# Side-chain swaps in a minibinder against alkaline phosphatase

The target is alkaline phosphatase from Durocryptodira, possibly a single domain of it, and the binder is an 83-residue minibinder.

Target sequence: MSFFCCCHCLSATPGEREALTAHYPKRPCRDIGSDVFSKEGTLTMKLVNVLKIDTPFSDIAETFNKQHGDHWAMKEAIQRLKEVSGCAPTNSLAACIENIKQEHGACNVQVHMEGYRFSLVAEEKEVPEKLEQAQRQVGELNHATKCVIATEMKFQEMVRSVLQRQSQLEETVKAENPEYLDQVRLEVNLRENFQKVSLAKDLSKQYGEDASRVLKEMAQLAGLTL

Starting binder: GVDLDNMSPEELMREAERQLREHGDDAGNMSEDEIREIMKDPDSPENQLLFYMWLIKKYGFDMEKFEIFQDESPEELHEMFVN

Predicted complex (target, then binder):
Amino acid sequence: MSFFCCCHCLSATPGEREALTAHYPKRPCRDIGSDVFSKEGTLTMKLVNVLKIDTPFSDIAETFNKQHGDHWAMKEAIQRLKEVSGCAPTNSLAACIENIKQEHGACNVQVHMEGYRFSLVAEEKEVPEKLEQAQRQVGELNHATKCVIATEMKFQEMVRSVLQRQSQLEETVKAENPEYLDQVRLEVNLRENFQKVSLAKDLSKQYGEDASRVLKEMAQLAGLTL
Amino acid sequence: GVDLDNMSPEELMREAERQLREHGDDAGNMSEDEIREIMKDPDSPENQLLFYMWLIKKYGFDMEKFEIFQDESPEELHEMFVN
């Protein structure tokens, strides 16, 4: 599959953000990719000047940006847990939890998992500040992981809804904008919005898969199989 | 039974599924603003039932998804899906 315009178009923005697709070798920077990976990780949509269309696309962008933030919160909680446990960034969560258990052996630290809620529990009533911090980071990790999954459900439903109506939306833009030059510009804007939605859809699924891997790893640490 | 006050979250979720099956498309039709209003009292079993019905209808929140979120409080779920 070739992306026809990518190689000969000047980037409208400095599409330097390739973090979410960095595994794809040698792929050129694209204007659509730049918009998805803006400096703040903010997805934005083009206006087509039909409120019934602009509102759902704005809601999709806002919901994706929330999931992106939830995913970053998940990664930040993992990083802070590694820092508290004295782990290198490349160490696994299991290695970091084992370090915590060894450092605080008198507390009998365990990963507890009830259904899909996980936490770090200790049998002592008074815990060292470092262990308390680790418990907070595991709690934040659990919360962020659940938020990624919940926001994915919202986002995917919104995406499904607009993709199901794509032809209808295209005809509505034509019907509401009879001036030829406006019609052409707004049709291009709508097409760009759908391309952004398609890219964001794939990223959203990757975020959900990351959250699922966290759940599985924590379940294994708790002695469970998911 | 039909006594919502004694239902576990799982029983409330199954009751929500039953209500949607028995009462058709009009059941669970609430806006986000209506959900925010009823969830000002999140300990009400009736409000929790309405919230589960809304989640099922709006987002396809089935028993598999419920299992993922079953230990989250109604307030936590409301925050995740509405706010």

The site centres on a helical stretch of the target, where nonpolar Ile149, Ala150 and Met153 lie among charged Lys146, Lys154 and Glu157, and extends to a segment from Glu114 to Arg117. The binder meets it with helices 3 to 5 and their connecting loops. All structures and outcomes here come from computation, not measurement.

1. The variant carrying Glu22Ile and Gly60Lys is predicted to associate with the target more readily than the starting design. Position 22, in helix 1, makes no lasting contact before or after. In a binder loop, Gly60 also makes none, but Lys60 forms a salt bridge with target Glu157, despite the like charge of target Arg160 nearby. That bridge is a plausible explanation, though neither swap is tested alone. Both enter the current lead.

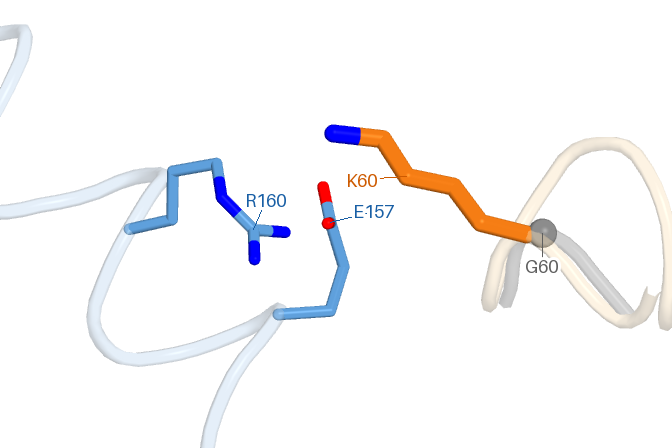
Gly60Lys beside target Glu157 and Arg160, with the old side chain gray, the new one orange and target residues blue. The close-ups each come from a single predicted structure, whose polar contacts are dashed; only those that persist from model to model count as bonds in the text.

2. Per the model, Lys58Arg with Lys65Met probably lowers affinity sharply. In the current lead, Lys58 of helix 3 only grazes target Glu157, while Lys65 of helix 4 rests against target Met153. Both swaps look chemically reasonable, yet the variant cannot be placed reliably on the target, leaving the cause unclear. Neither is kept.

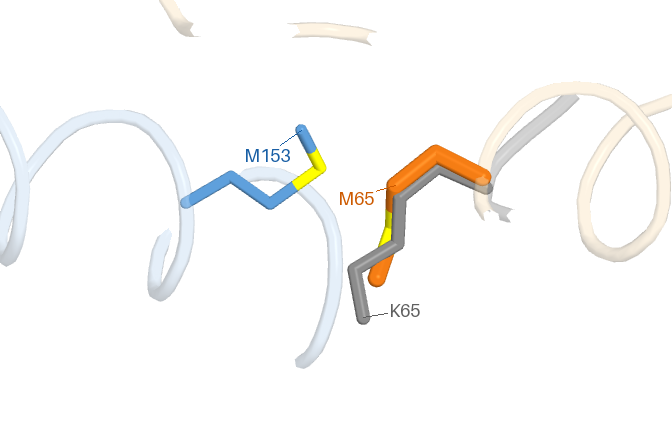
Lys65Met beside target Met153.

3. With Glu32Gln and Tyr59Lys applied, binding is expected to be greatly reduced. Glu32, in helix 2, has no stable partner at this stage, whereas Tyr59, in helix 3, lies against target Lys154 and Glu157. No dependable binding mode emerges. Trading an aromatic ring for a positive charge beside Lys154 may be responsible, but the two swaps are not separated. Both are dropped.

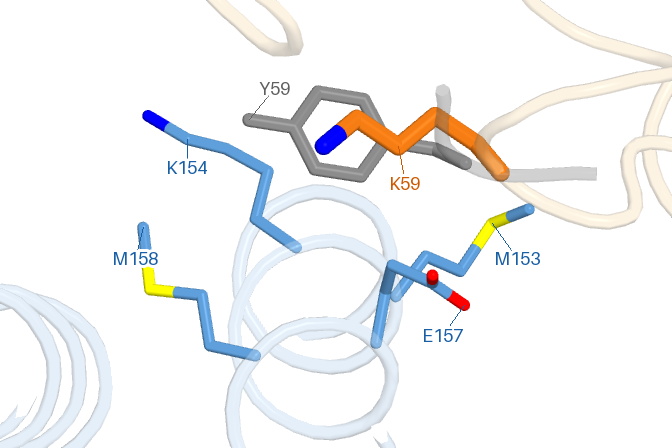
Tyr59Lys with target Met153, Lys154, Glu157 and Met158.

4. For Tyr59Glu alone, predicted binding is greatly diminished. The variant finds no convincing fit and is discarded. Since neither charge substitutes for tyrosine, the likely need is a broad ring lying along the hydrocarbon portions of target Lys154 and Glu157.

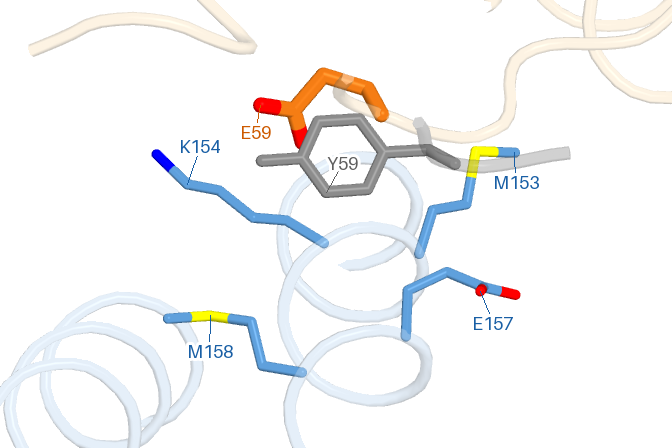
Tyr59Glu with target Met153, Lys154, Glu157 and Met158.

5. Phe69Tyr with Asn83Asp is modelled as highly detrimental to binding. Phe69, in helix 4, nestles against target Lys146, Ile149 and Ala150. Tyrosine hydrogen-bonds to the backbone of Lys146 and Ala150 and exchanges the Ile149 contact for Met153. Binder residue 83 merely brushes target Lys66 either way. A hydroxyl may be costly in this largely nonpolar patch, though the added terminal charge could also matter. The current lead stands.

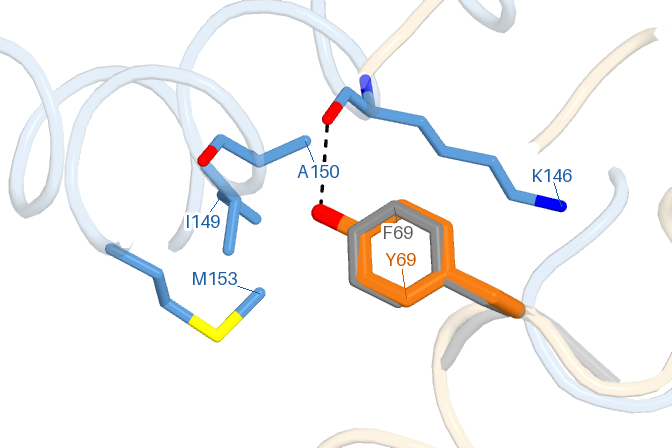
Phe69Tyr among target Lys146, Ile149, Ala150 and Met153.

6. Asp71Pro, compared with the current lead, is predicted to enhance affinity. This loop position keeps its backbone hydrogen bond to target Arg117 but stops packing against it. Binder Ile68 switches its backbone bond from target Lys146 to the backbone of Tyr116, while binder Phe69 and Gln70 gain packing with target Tyr116 and Glu114, respectively. Binder Glu72 loses its salt bridge to Arg117 and its packing against Lys146. Proline restricts backbone motion and may hold the loop in a useful shape. The swap is kept.

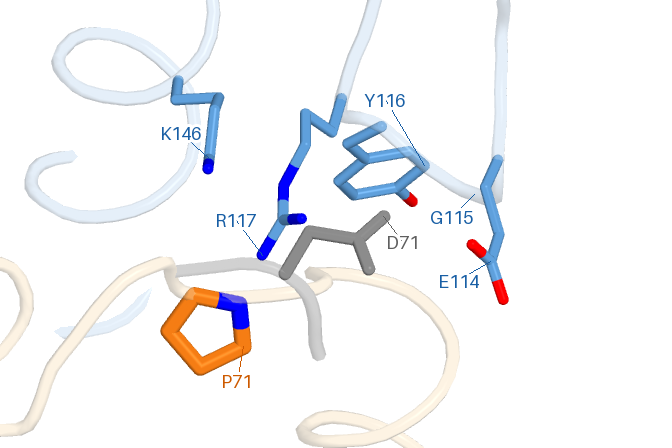
Asp71Pro with target Glu114 to Arg117 and Lys146.

7. The Glu79Asn variant is computed to associate about as readily as the current lead. Glu79, in helix 5, skims target Lys66 and His143, and asparagine skims only Lys66. Binder Phe69 gains packing with target Met153, and binder Gln70 with Arg117, without evident benefit. The swap is not adopted.

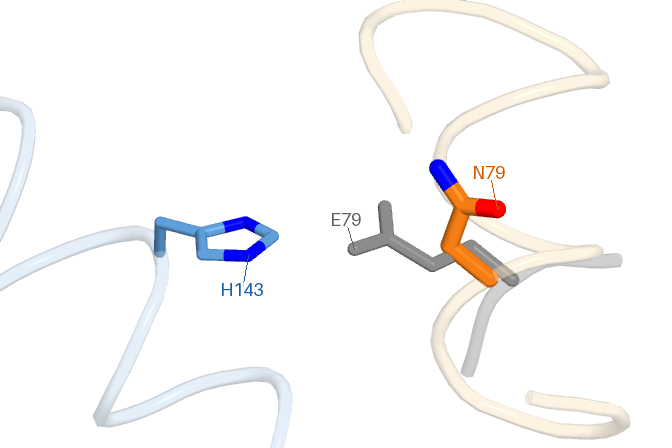
Glu79Asn near target His143.

8. According to the model, Ile68Met with Pro71Asp probably cuts affinity steeply. In helix 4, Met68 still touches target Tyr116 and reaches Ile149, but lacks the backbone bond to Tyr116. Asp71 regains packing against target Arg117. Binder Gln70 loses its backbone bonds to target Arg117 and Lys146, and the salt bridge to Lys146 passes from binder Glu76 to Glu72. Removing the proline may loosen the loop, although methionine could share the blame. Neither swap is retained.

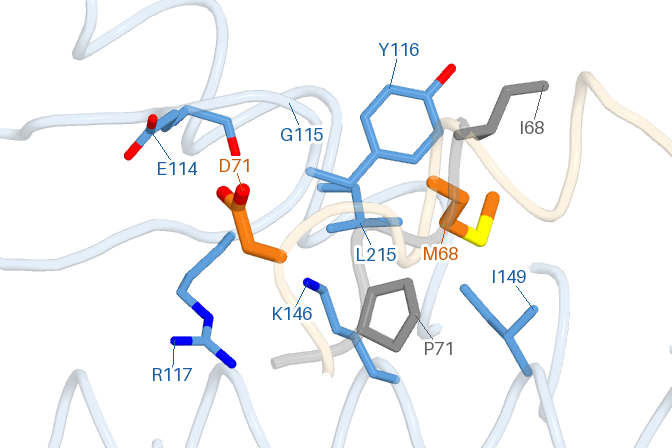
Ile68Met and Pro71Asp with target residues including Tyr116, Arg117, Lys146 and Ile149.

9. With Gln70Asp and Glu72Trp in place, binding is expected to fall far below that of the current lead. In the binder loop, Gln70 leans on target Glu114 and bonds through its backbone to Arg117 and Lys146, which binder Glu72 hardly reaches. The variant has no trustworthy placement. Aspartate might repel Glu114, or tryptophan might crowd the loop. Both are set aside.

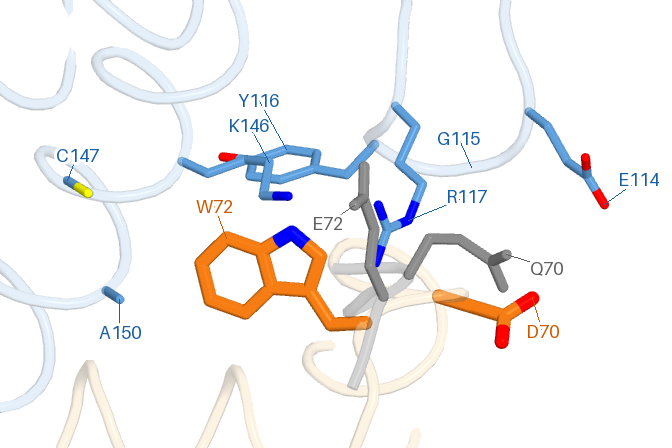
Gln70Asp and Glu72Trp with target residues including Glu114, Arg117 and Lys146.

10. For Ile68Asn, computed binding is severely diminished. Binder Ile68 both packs against target Tyr116 and pairs with its backbone, whereas asparagine leaves the arrangement of the complex uncertain. A small polar side chain presumably covers the aromatic ring poorly. Isoleucine stays.

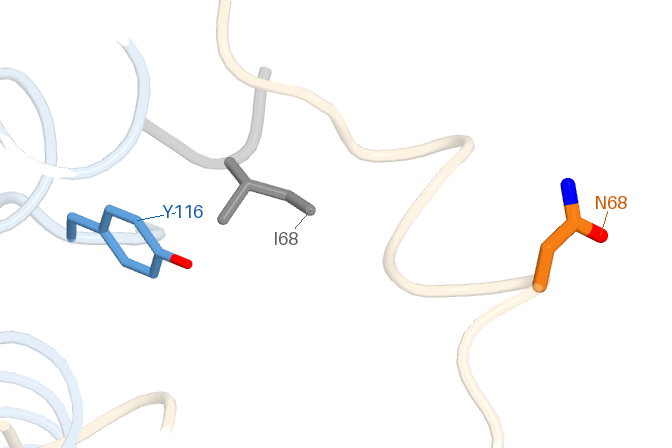
Ile68Asn near target Tyr116, with the variant laid onto the current lead's pose.

11. Tyr59Glu, now tried in the design containing Pro71, is again modelled as highly detrimental to binding. The ring that lay against target Lys154 and Glu157 is gone, and no credible complex results. The altered loop apparently cannot compensate, so tyrosine remains.

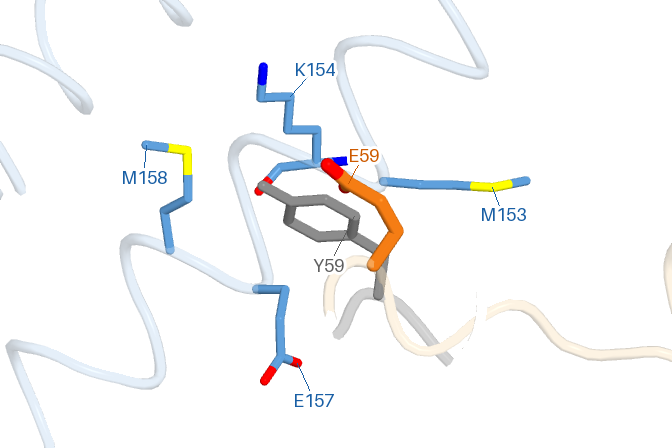
Tyr59Glu overlaid on the current lead's pose, with target Met153, Lys154, Glu157 and Met158.

12. Glu76Pro is predicted to reduce affinity greatly relative to the current lead. Glu76, in helix 5, forms a salt bridge with target Lys146. Proline removes the charge and can distort a helix, and either effect might explain why the variant lacks a well-defined fit. It is rejected.

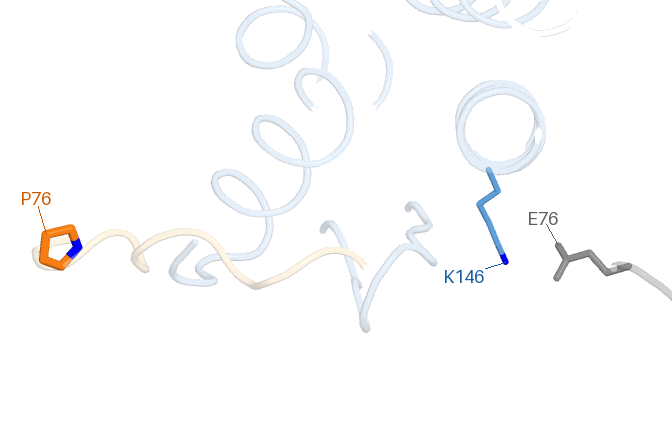
Glu76Pro overlaid on the current lead's pose, beside target Lys146.

13. The Phe81Val variant is expected to associate far less readily than the current lead. Phe81, in helix 5, covers target Ala150 and Met153 while its backbone bonds to Lys154. Valine gives no reliable docking, perhaps because it is too short to span that surface and less suited to a helix. Phenylalanine stays.

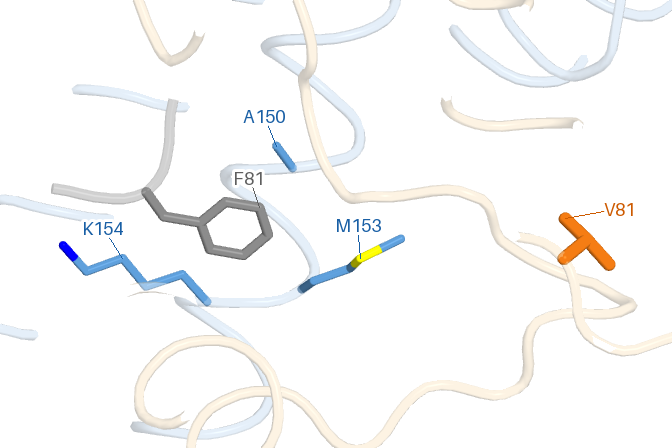
Phe81Val overlaid on the current lead's pose, with target Ala150, Met153 and Lys154.

14. Per the model, Glu79Asp probably boosts affinity. Where glutamate only brushes target Lys66 and His143, the shorter aspartate makes a backbone hydrogen bond to Lys66. Binder Met80 gains a backbone bond to target Thr151, and binder Gln70 settles against Arg117. Packing is lost between binder Phe69 and target Lys146, and between binder Phe81 and target Met153. Asparagine is similarly short but brought no gain, so length and charge may matter together. The swap joins the current lead.

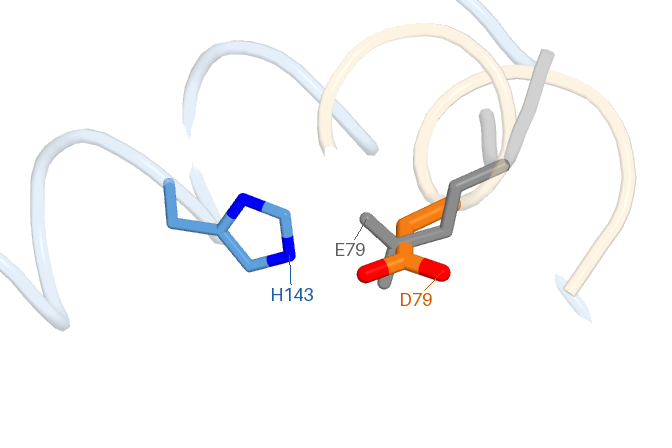
Glu79Asp near target His143.

15. With Lys58Ile and Glu72Asp applied, predicted binding is reduced. Binder position 58 remains in glancing contact with target Glu157. Asp72 replaces packing against target Arg117 with a salt bridge, while binder Phe69 and Glu76 gain packing with target Lys146 and His143, respectively. These contacts do not explain the decline, and neither swap is kept.

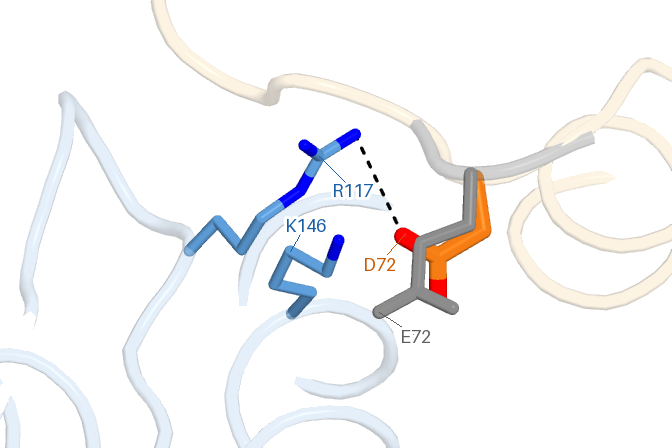
Glu72Asp with target Arg117 and Lys146.

The best design is variant 14, which carries Glu22Ile, Gly60Lys, Asp71Pro and Glu79Asp. It is predicted to bind far better than the starting design, with a confidently modelled interface.

Final binder: GVDLDNMSPEELMREAERQLRIHGDDAGNMSEDEIREIMKDPDSPENQLLFYMWLIKKYKFDMEKFEIFQPESPEELHDMFVN

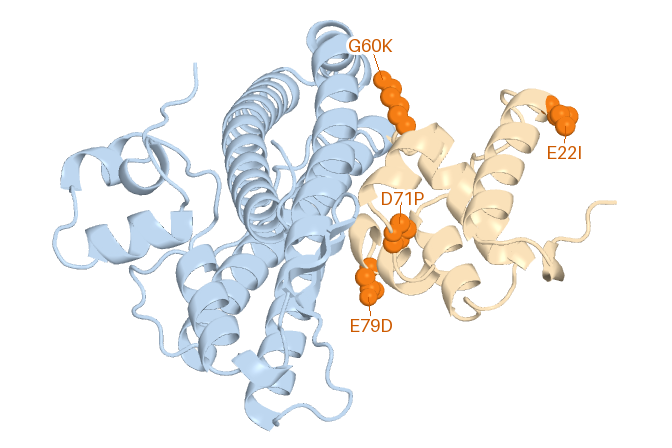
The final complex, with the target pale blue, the binder pale orange and side chains that differ from the start as orange spheres.

For this target, the predictions favor a core of aromatic and nonpolar binder side chains: Tyr59 against target Lys154 and Glu157, Ile68 against Tyr116, and Phe69, Met80 and Phe81 around Ala150. Single swaps support the choices at 59, 68 and 81, whereas Phe69 is tested only in a pair and Met80 not at all. Around this core, binder Glu32, Lys60 and Glu76 offer opposite charges to target Lys154, Glu157 and Lys146, respectively. The predictions also favor proline at binder position 71, in the loop whose backbone bonds to target Arg117, and a short acidic residue at binder position 79.

They disfavor a charge at binder position 59, a small polar residue at 68, proline at 76, a small branched residue at 81 and, less certainly, a hydroxyl at 69. An added salt bridge or hydrogen bond does not by itself ensure better predicted binding, so each swap is best judged by what happens across the whole interface.